Designing a nanobody against a KEOPS Pcc1-like subunit

The target is the Pcc1-like subunit of the KEOPS complex from Euryarchaeota, or possibly one domain of it. Its binding site is mostly helical, with exposed hydrophobic side chains among charged and polar ones. The binder is a 124-residue nanobody. All structures and binding effects here are predicted from modelled interfaces, not measured.

Target sequence: MIKMDRKIKLKIYTPNKDIVYKALKMEIDSAPYKKTSTIFENNEDFLYLQISSKDLSALRGTFNSYMNWLKVIMENLDE

Starting nanobody: QVQLQESGGGLVQAGGSLKLSCTASGLTSDRYILGWFRQIARKKREFVASIVSIDGSTNYLDSVKGRFIISRDDAKNTLYLQMNSLKPEDTAVYYCAALVFILDSGGRQPYFYWGQGTQVTVSS

Numbering is sequential along each chain, with no antibody scheme. At the start, the nanobody's CDR1 and CDR2 gather around target K22 to S30, its CDR3 covers target W69 and neighbours, and its framework reaches target I19, N76 and L77. Each design makes substitutions in the incumbent, the best nanobody so far, and is compared with it.

1. Imagine R31P/F101L/F112L. R31 forms a salt bridge with target E27 and hydrogen-bonds to S30 and the M26 backbone, F101 packs on target M26, E27 and W69, and F112 on target N76. How does affinity compare? It is predicted to be far lower. No reliable pose emerges, plausibly because an arginine's polar bonds and two aromatic rings disappear together.

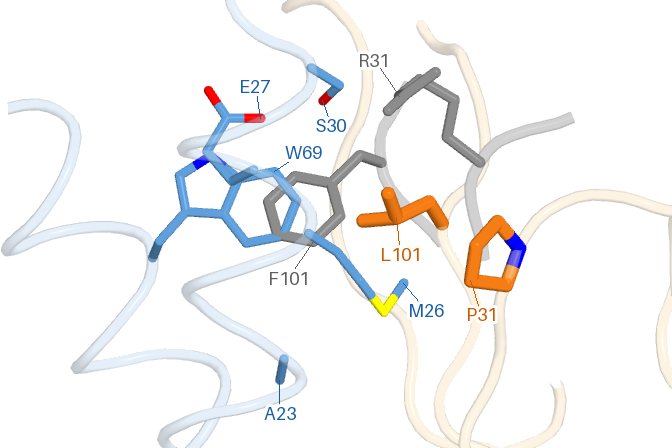
F101L and R31P near target M26, E27, S30 and W69, with old side chains gray, new ones orange and target residues blue. Here and below, any dashes link polar atoms that lie close in one sampled model; a bond that most other predictions lack is treated as absent in the text.

2. R31L/T58I/L99N replaces the same arginine, a threonine that grazes target K22, and a leucine resting on target A23 and I73. What happens to binding? It is predicted to be severely impaired, and the placement is uncertain. Leucine cannot pair with a glutamate, and a polar asparagine probably suits the hydrophobic patch poorly.

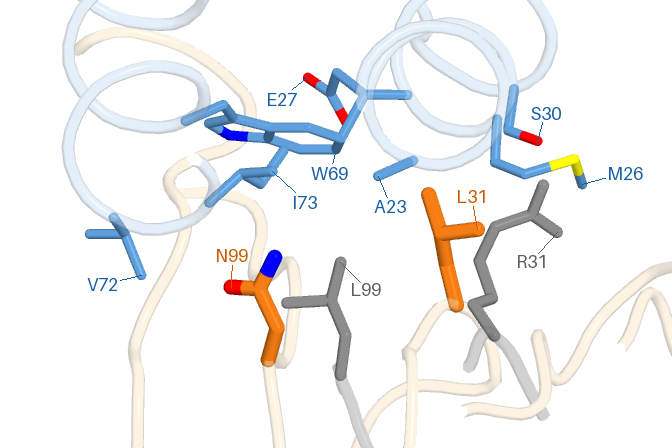
R31L and L99N near target A23, M26, E27 and I73.

3. T58W/P110A changes that peripheral threonine and a proline lying against target W69 and V72. Does it hurt binding? Yes, predicted binding suffers. With no settled pose the cause is unclear, though alanine offers less surface than proline, and tryptophan adds considerable bulk.

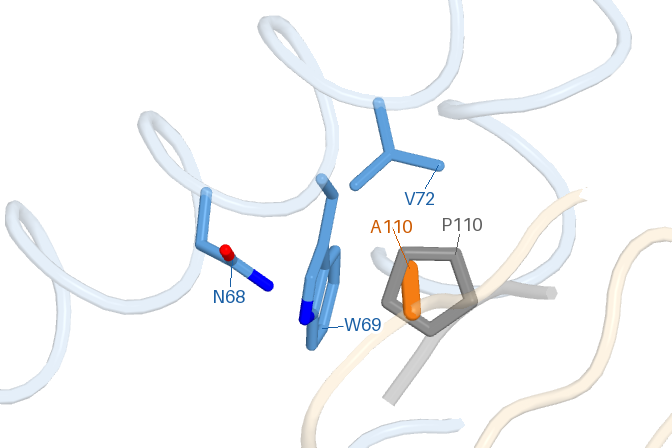
P110A near target N68, W69 and V72.

4. Y32 only brushes target M26, while R108 lies along target E27 and A31, forms a salt bridge with E27 and makes a backbone hydrogen bond to W69. Does Y32W/R108L bind more tightly? No, much less tightly in the prediction. The model finds no convincing arrangement, perhaps because CDR3 loses its charged partner for target E27 and gains no replacement.

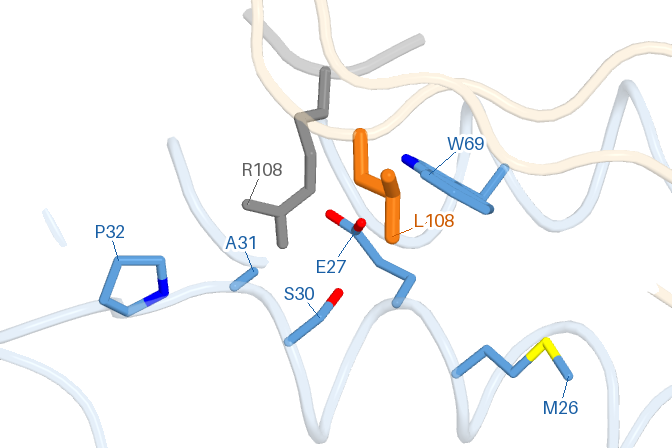
R108L near target E27, A31 and W69.

5. R31N/R108V/P110I alters both arginines that pair with target E27, plus the proline on target W69 and V72. Is it worth synthesizing for tighter binding? No, it is expected to bind far worse. Its pose is unresolved, and leaving the glutamate without either positive partner is a likely contributor.

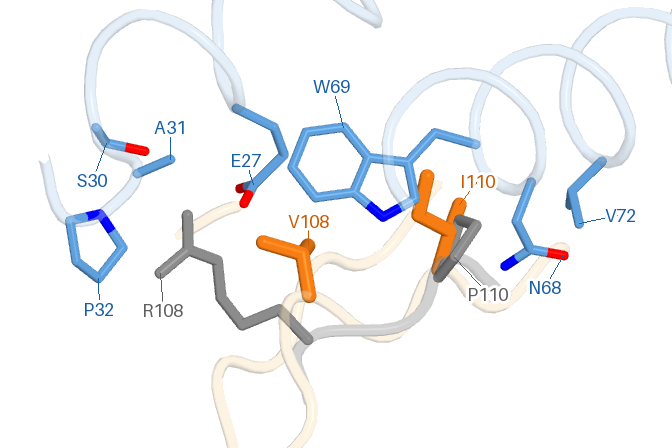
R108V and P110I, overlaid on the incumbent's pose, near target E27, A31, W69 and V72.

6. Suppose the nanobody carries S105D/P110V. S105 has no lasting target contact, and P110 sits on target W69 and V72. Where does affinity land? Below the incumbent's, by prediction. No dependable pose shows whether the added negative charge or the branched valine is responsible.

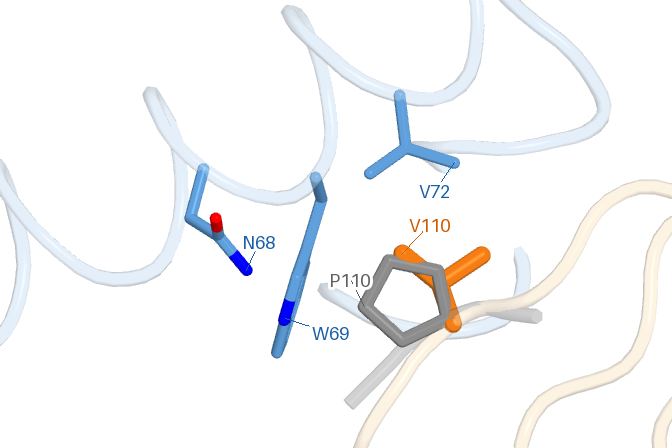
P110V near target N68, W69 and V72.

7. R31G/T58Y/P110M removes the arginine bonded to target M26, E27 and S30, and enlarges the residues beside target K22 and W69. How does binding respond? Modelled binding is greatly impaired, with no clear placement. Glycine offers no side-chain bonds and may loosen CDR1, while methionine cannot make up the lost charge.

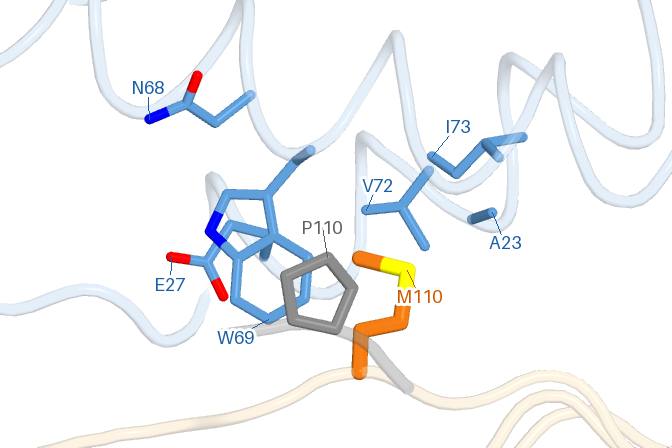
P110M near target E27, W69, V72 and I73.

8. R108I/P110R replaces the CDR3 arginine paired with target E27 and the proline on target W69 and V72. Before ordering it, should we expect harm to binding? No, it is predicted to help greatly, and it becomes the incumbent. R110 forms a salt bridge with target E27, hydrogen-bonds to the side chain and backbone of S65, and lies against W69. I108 meets target Y33, and the nanobody's R31 gives up its salt bridge. The arginine seems better placed at 110, where it serves three target residues, although neither substitution is tested alone.

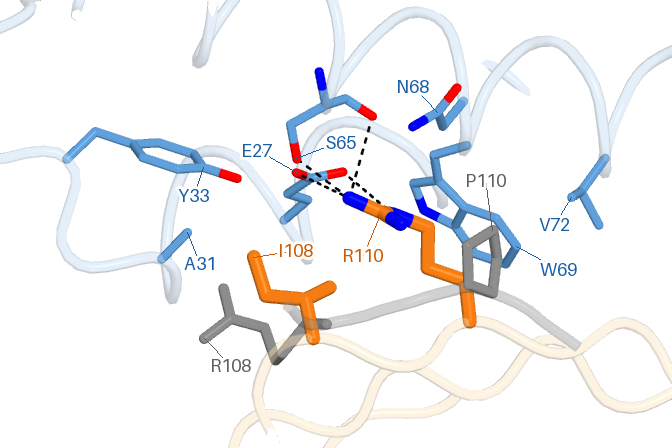
P110R and R108I near target E27, Y33, S65 and W69.

9. N59 hydrogen-bonds to and packs on target D18, and R110 engages target E27, S65 and W69. Is N59T/R110Y a tighter binder? No, it is predicted to be far weaker, and its pose is uncertain. Tyrosine cannot form the salt bridge, and the shorter threonine may not reach target D18.

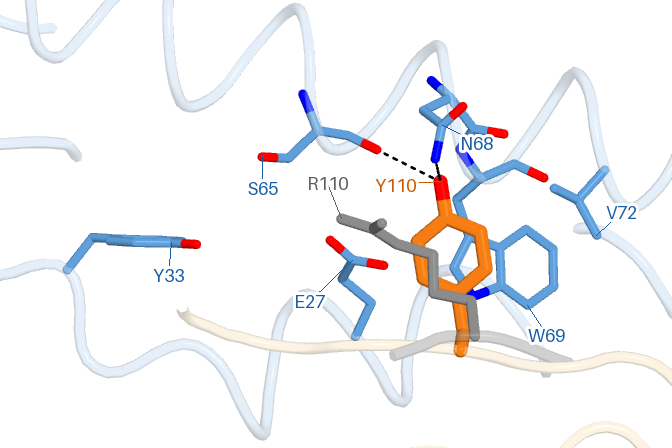
R110Y near target E27, S65 and W69.

10. In Y32F/I54T/L103W, the outgoing tyrosine skims target M26, the isoleucine currently makes no steady contact, and the leucine rests on target P32. Does it merit synthesis? Yes, predicted binding improves, and all three substitutions carry forward. T54 packs on target M26, while F32 and W103 keep their predecessors' contacts. The nanobody's L99 and F101 both gain target A23, and F101 also gains W69, though they let go of target I19 and S30, respectively. Better seating of the hydrophobic centre may explain the gain, but no single substitution can be credited.

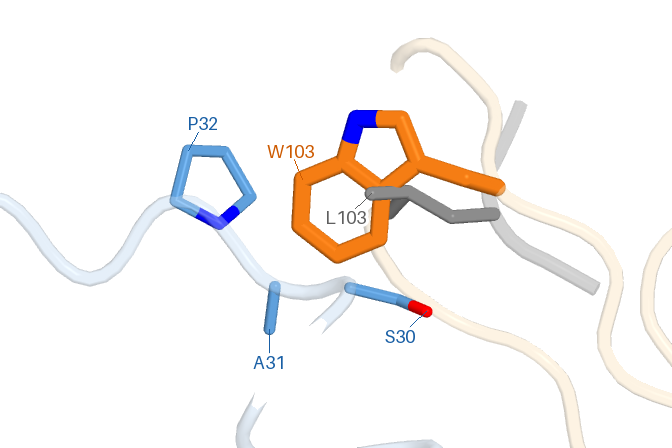
L103W near target S30, A31 and P32.

11. Picture T54V/F112M, where T54 touches target M26 and F112 now spans target I73, N76 and L77. How does its affinity compare? The computed affinity is much lower, with no trustworthy pose. Flexible methionine may cover that helix surface less well than a flat ring, and valine also removes the hydroxyl at 54.

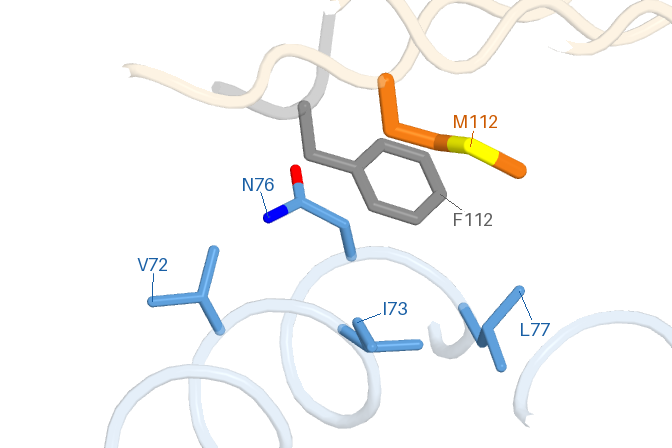
F112M near target I73, N76 and L77.

12. I33L/V52I/R110D changes an isoleucine on target K22 and A23, a valine on target K22, and the arginine bonded to target E27 and S65. What is the effect on binding? A large predicted loss. No firm placement is found, but aspartate would put a negative charge beside target E27, probably outweighing the two conservative changes.

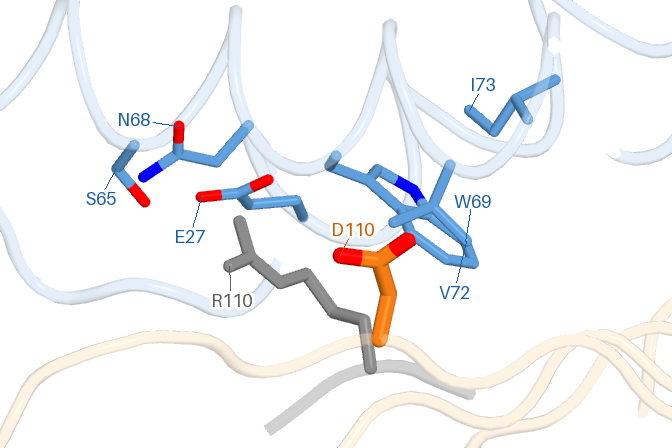
R110D, overlaid on the incumbent's pose, near target E27, S65 and W69.

13. F32 and S53 make only glancing contact with target M26, whereas R110 holds target E27, S65 and W69. Does F32Y/S53N/R110S cost binding? Yes, heavily, according to the prediction, and the pose is left in doubt. Serine lacks arginine's reach and charge, so even an uncharged polar residue appears inadequate here.

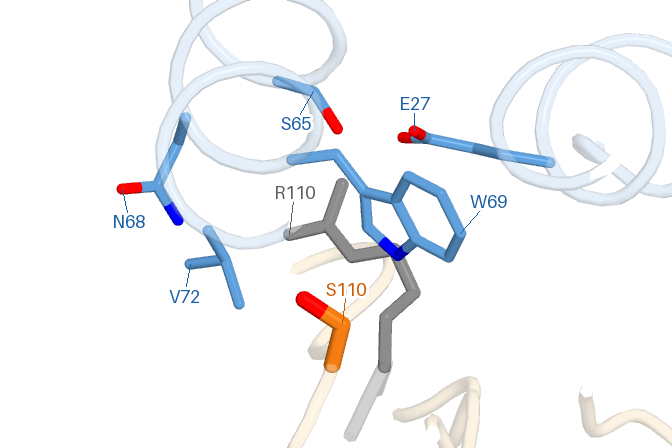
R110S near target E27, S65 and W69.

14. L99 now packs on target A23 and W69, and I108 on target E27. Does L99Y/I108Y grip more tightly? No, the predicted grip is far weaker. There is no reliable structure to inspect, but two large rings may crowd places that aliphatic side chains fill adequately.

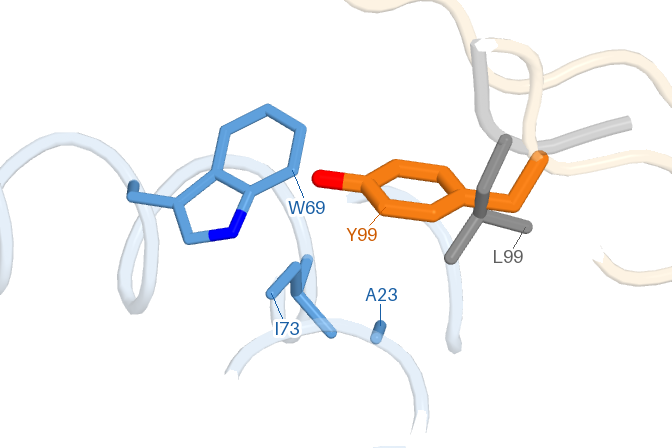
L99Y near target A23, W69 and I73.

15. S57A/F112L changes a serine hydrogen-bonded to target K22 and the phenylalanine on target I73, N76 and L77. Is it worth making? No, it is expected to bind much worse, and its placement is unclear. Alanine cannot keep the side-chain hydrogen bond, and leucine probably covers less of the helix.

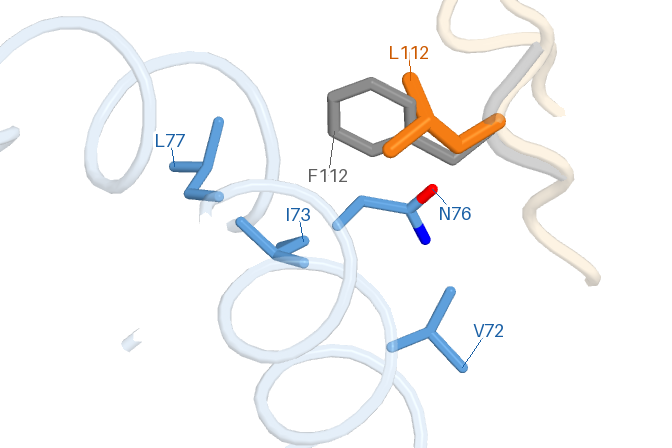
F112L, overlaid on the incumbent's pose, near target I73, N76 and L77.

16. Consider L99F/F112L, replacing the leucine on target A23 and W69 and the phenylalanine on target I73, N76 and L77. Where does affinity stand? Far lower, in the prediction. F99 reaches target I19, W69 and I73 but leaves A23, and L112 retains only target N76. The nanobody's W103 gains packing and a backbone hydrogen bond at target S30, evidently without compensating. The smaller footprint at 112 fits the other losses involving that position, though F99 may share the blame.

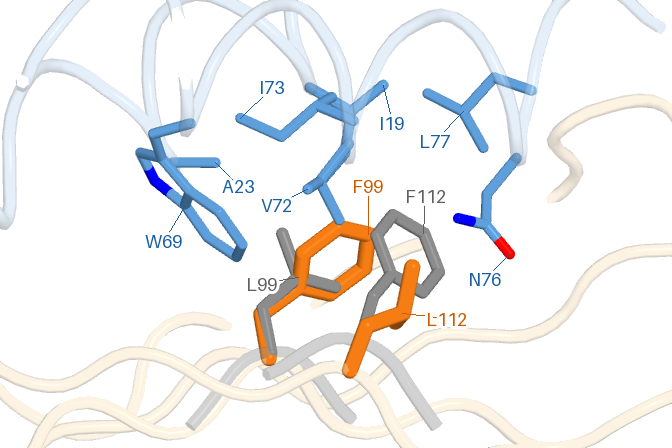
L99F and F112L near target I19, A23, W69, I73, N76 and L77.

17. W103L/G106S changes the tryptophan on target P32 and a glycine with no persistent contact. How does binding fare? It is predicted to improve, and this design becomes the incumbent. The restored L103 packs on target S30, while S106 still makes no steady contact. Tryptophan is apparently unnecessary at 103. Serine might restrict the loop's flexibility, but the contacts do not explain the gain.

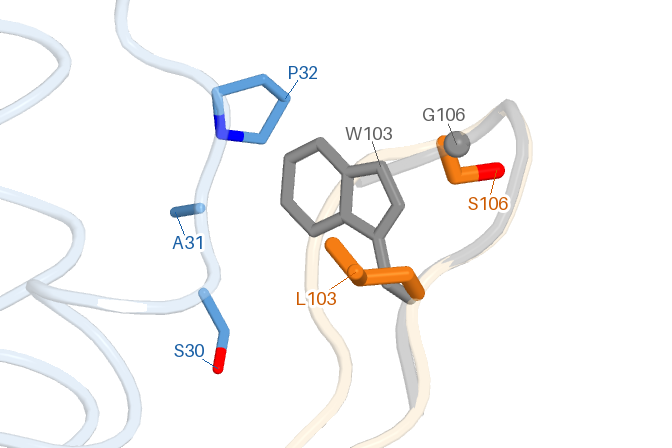
W103L and G106S near target S30, A31 and P32.

18. T54S/F101Y alters the threonine on target M26 and the phenylalanine on target A23, M26 and W69. Does it hurt binding? Yes, predicted binding falls sharply, and no confident placement remains. Serine loses a methyl group that may touch the methionine, and tyrosine may push a hydroxyl into a hydrophobic pocket.

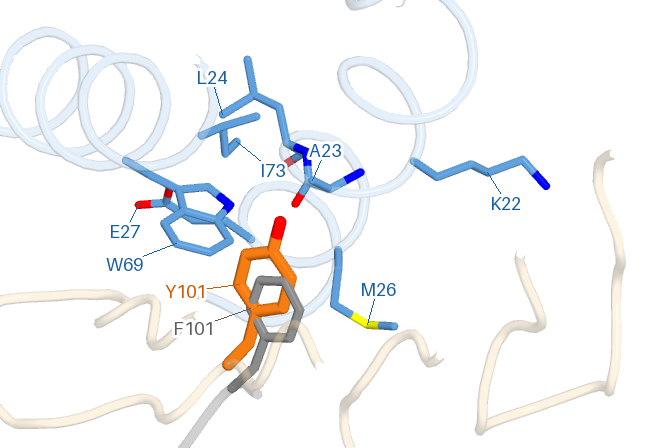
F101Y, overlaid on the incumbent's pose, near target A23, M26 and W69.

The best nanobody overall is design 17, which differs from the start by Y32F/I54T/G106S/R108I/P110R. Its modelled interface is confident, and it is predicted to bind far better than the starting sequence.

Final nanobody: QVQLQESGGGLVQAGGSLKLSCTASGLTSDRFILGWFRQIARKKREFVASIVSTDGSTNYLDSVKGRFIISRDDAKNTLYLQMNSLKPEDTAVYYCAALVFILDSSGIQRYFYWGQGTQVTVSS

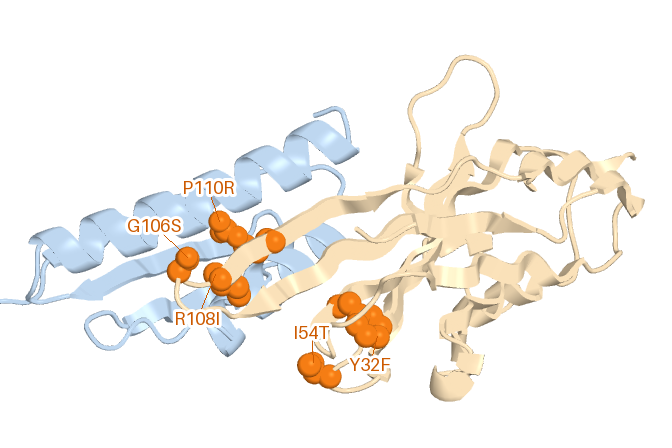
The whole final complex, with the target pale blue, the binder pale orange and side chains that differ from the start as orange spheres.

The predictions favor a long, positive side chain at nanobody position 110, where arginine pairs with target E27, hydrogen-bonds to S65 and lies on W69. Beside it, they favor a hydrophobic centre, with nanobody L99 and F101 on target A23 and W69, F101 and T54 on target M26, and the ring of F112 across target I73, N76 and L77.

Around the rim, the favored design keeps hydrogen bonds from nanobody R31 to target S30, S57 to target K22, W114 to target N76, and K44 to the target D78 backbone. Its aliphatic I33, L103 and I108 pack near the edges, and framework F37 and F47 cover target L77 and I19, although those two are never varied.

The predictions argue against leaving target E27 without a CDR3 arginine, placing an acid next to it, putting polar or aromatic residues at 99, adding a hydroxyl at 101, or giving up the ring at 112. Every design changes several residues at once, so these preferences are inferences from combinations.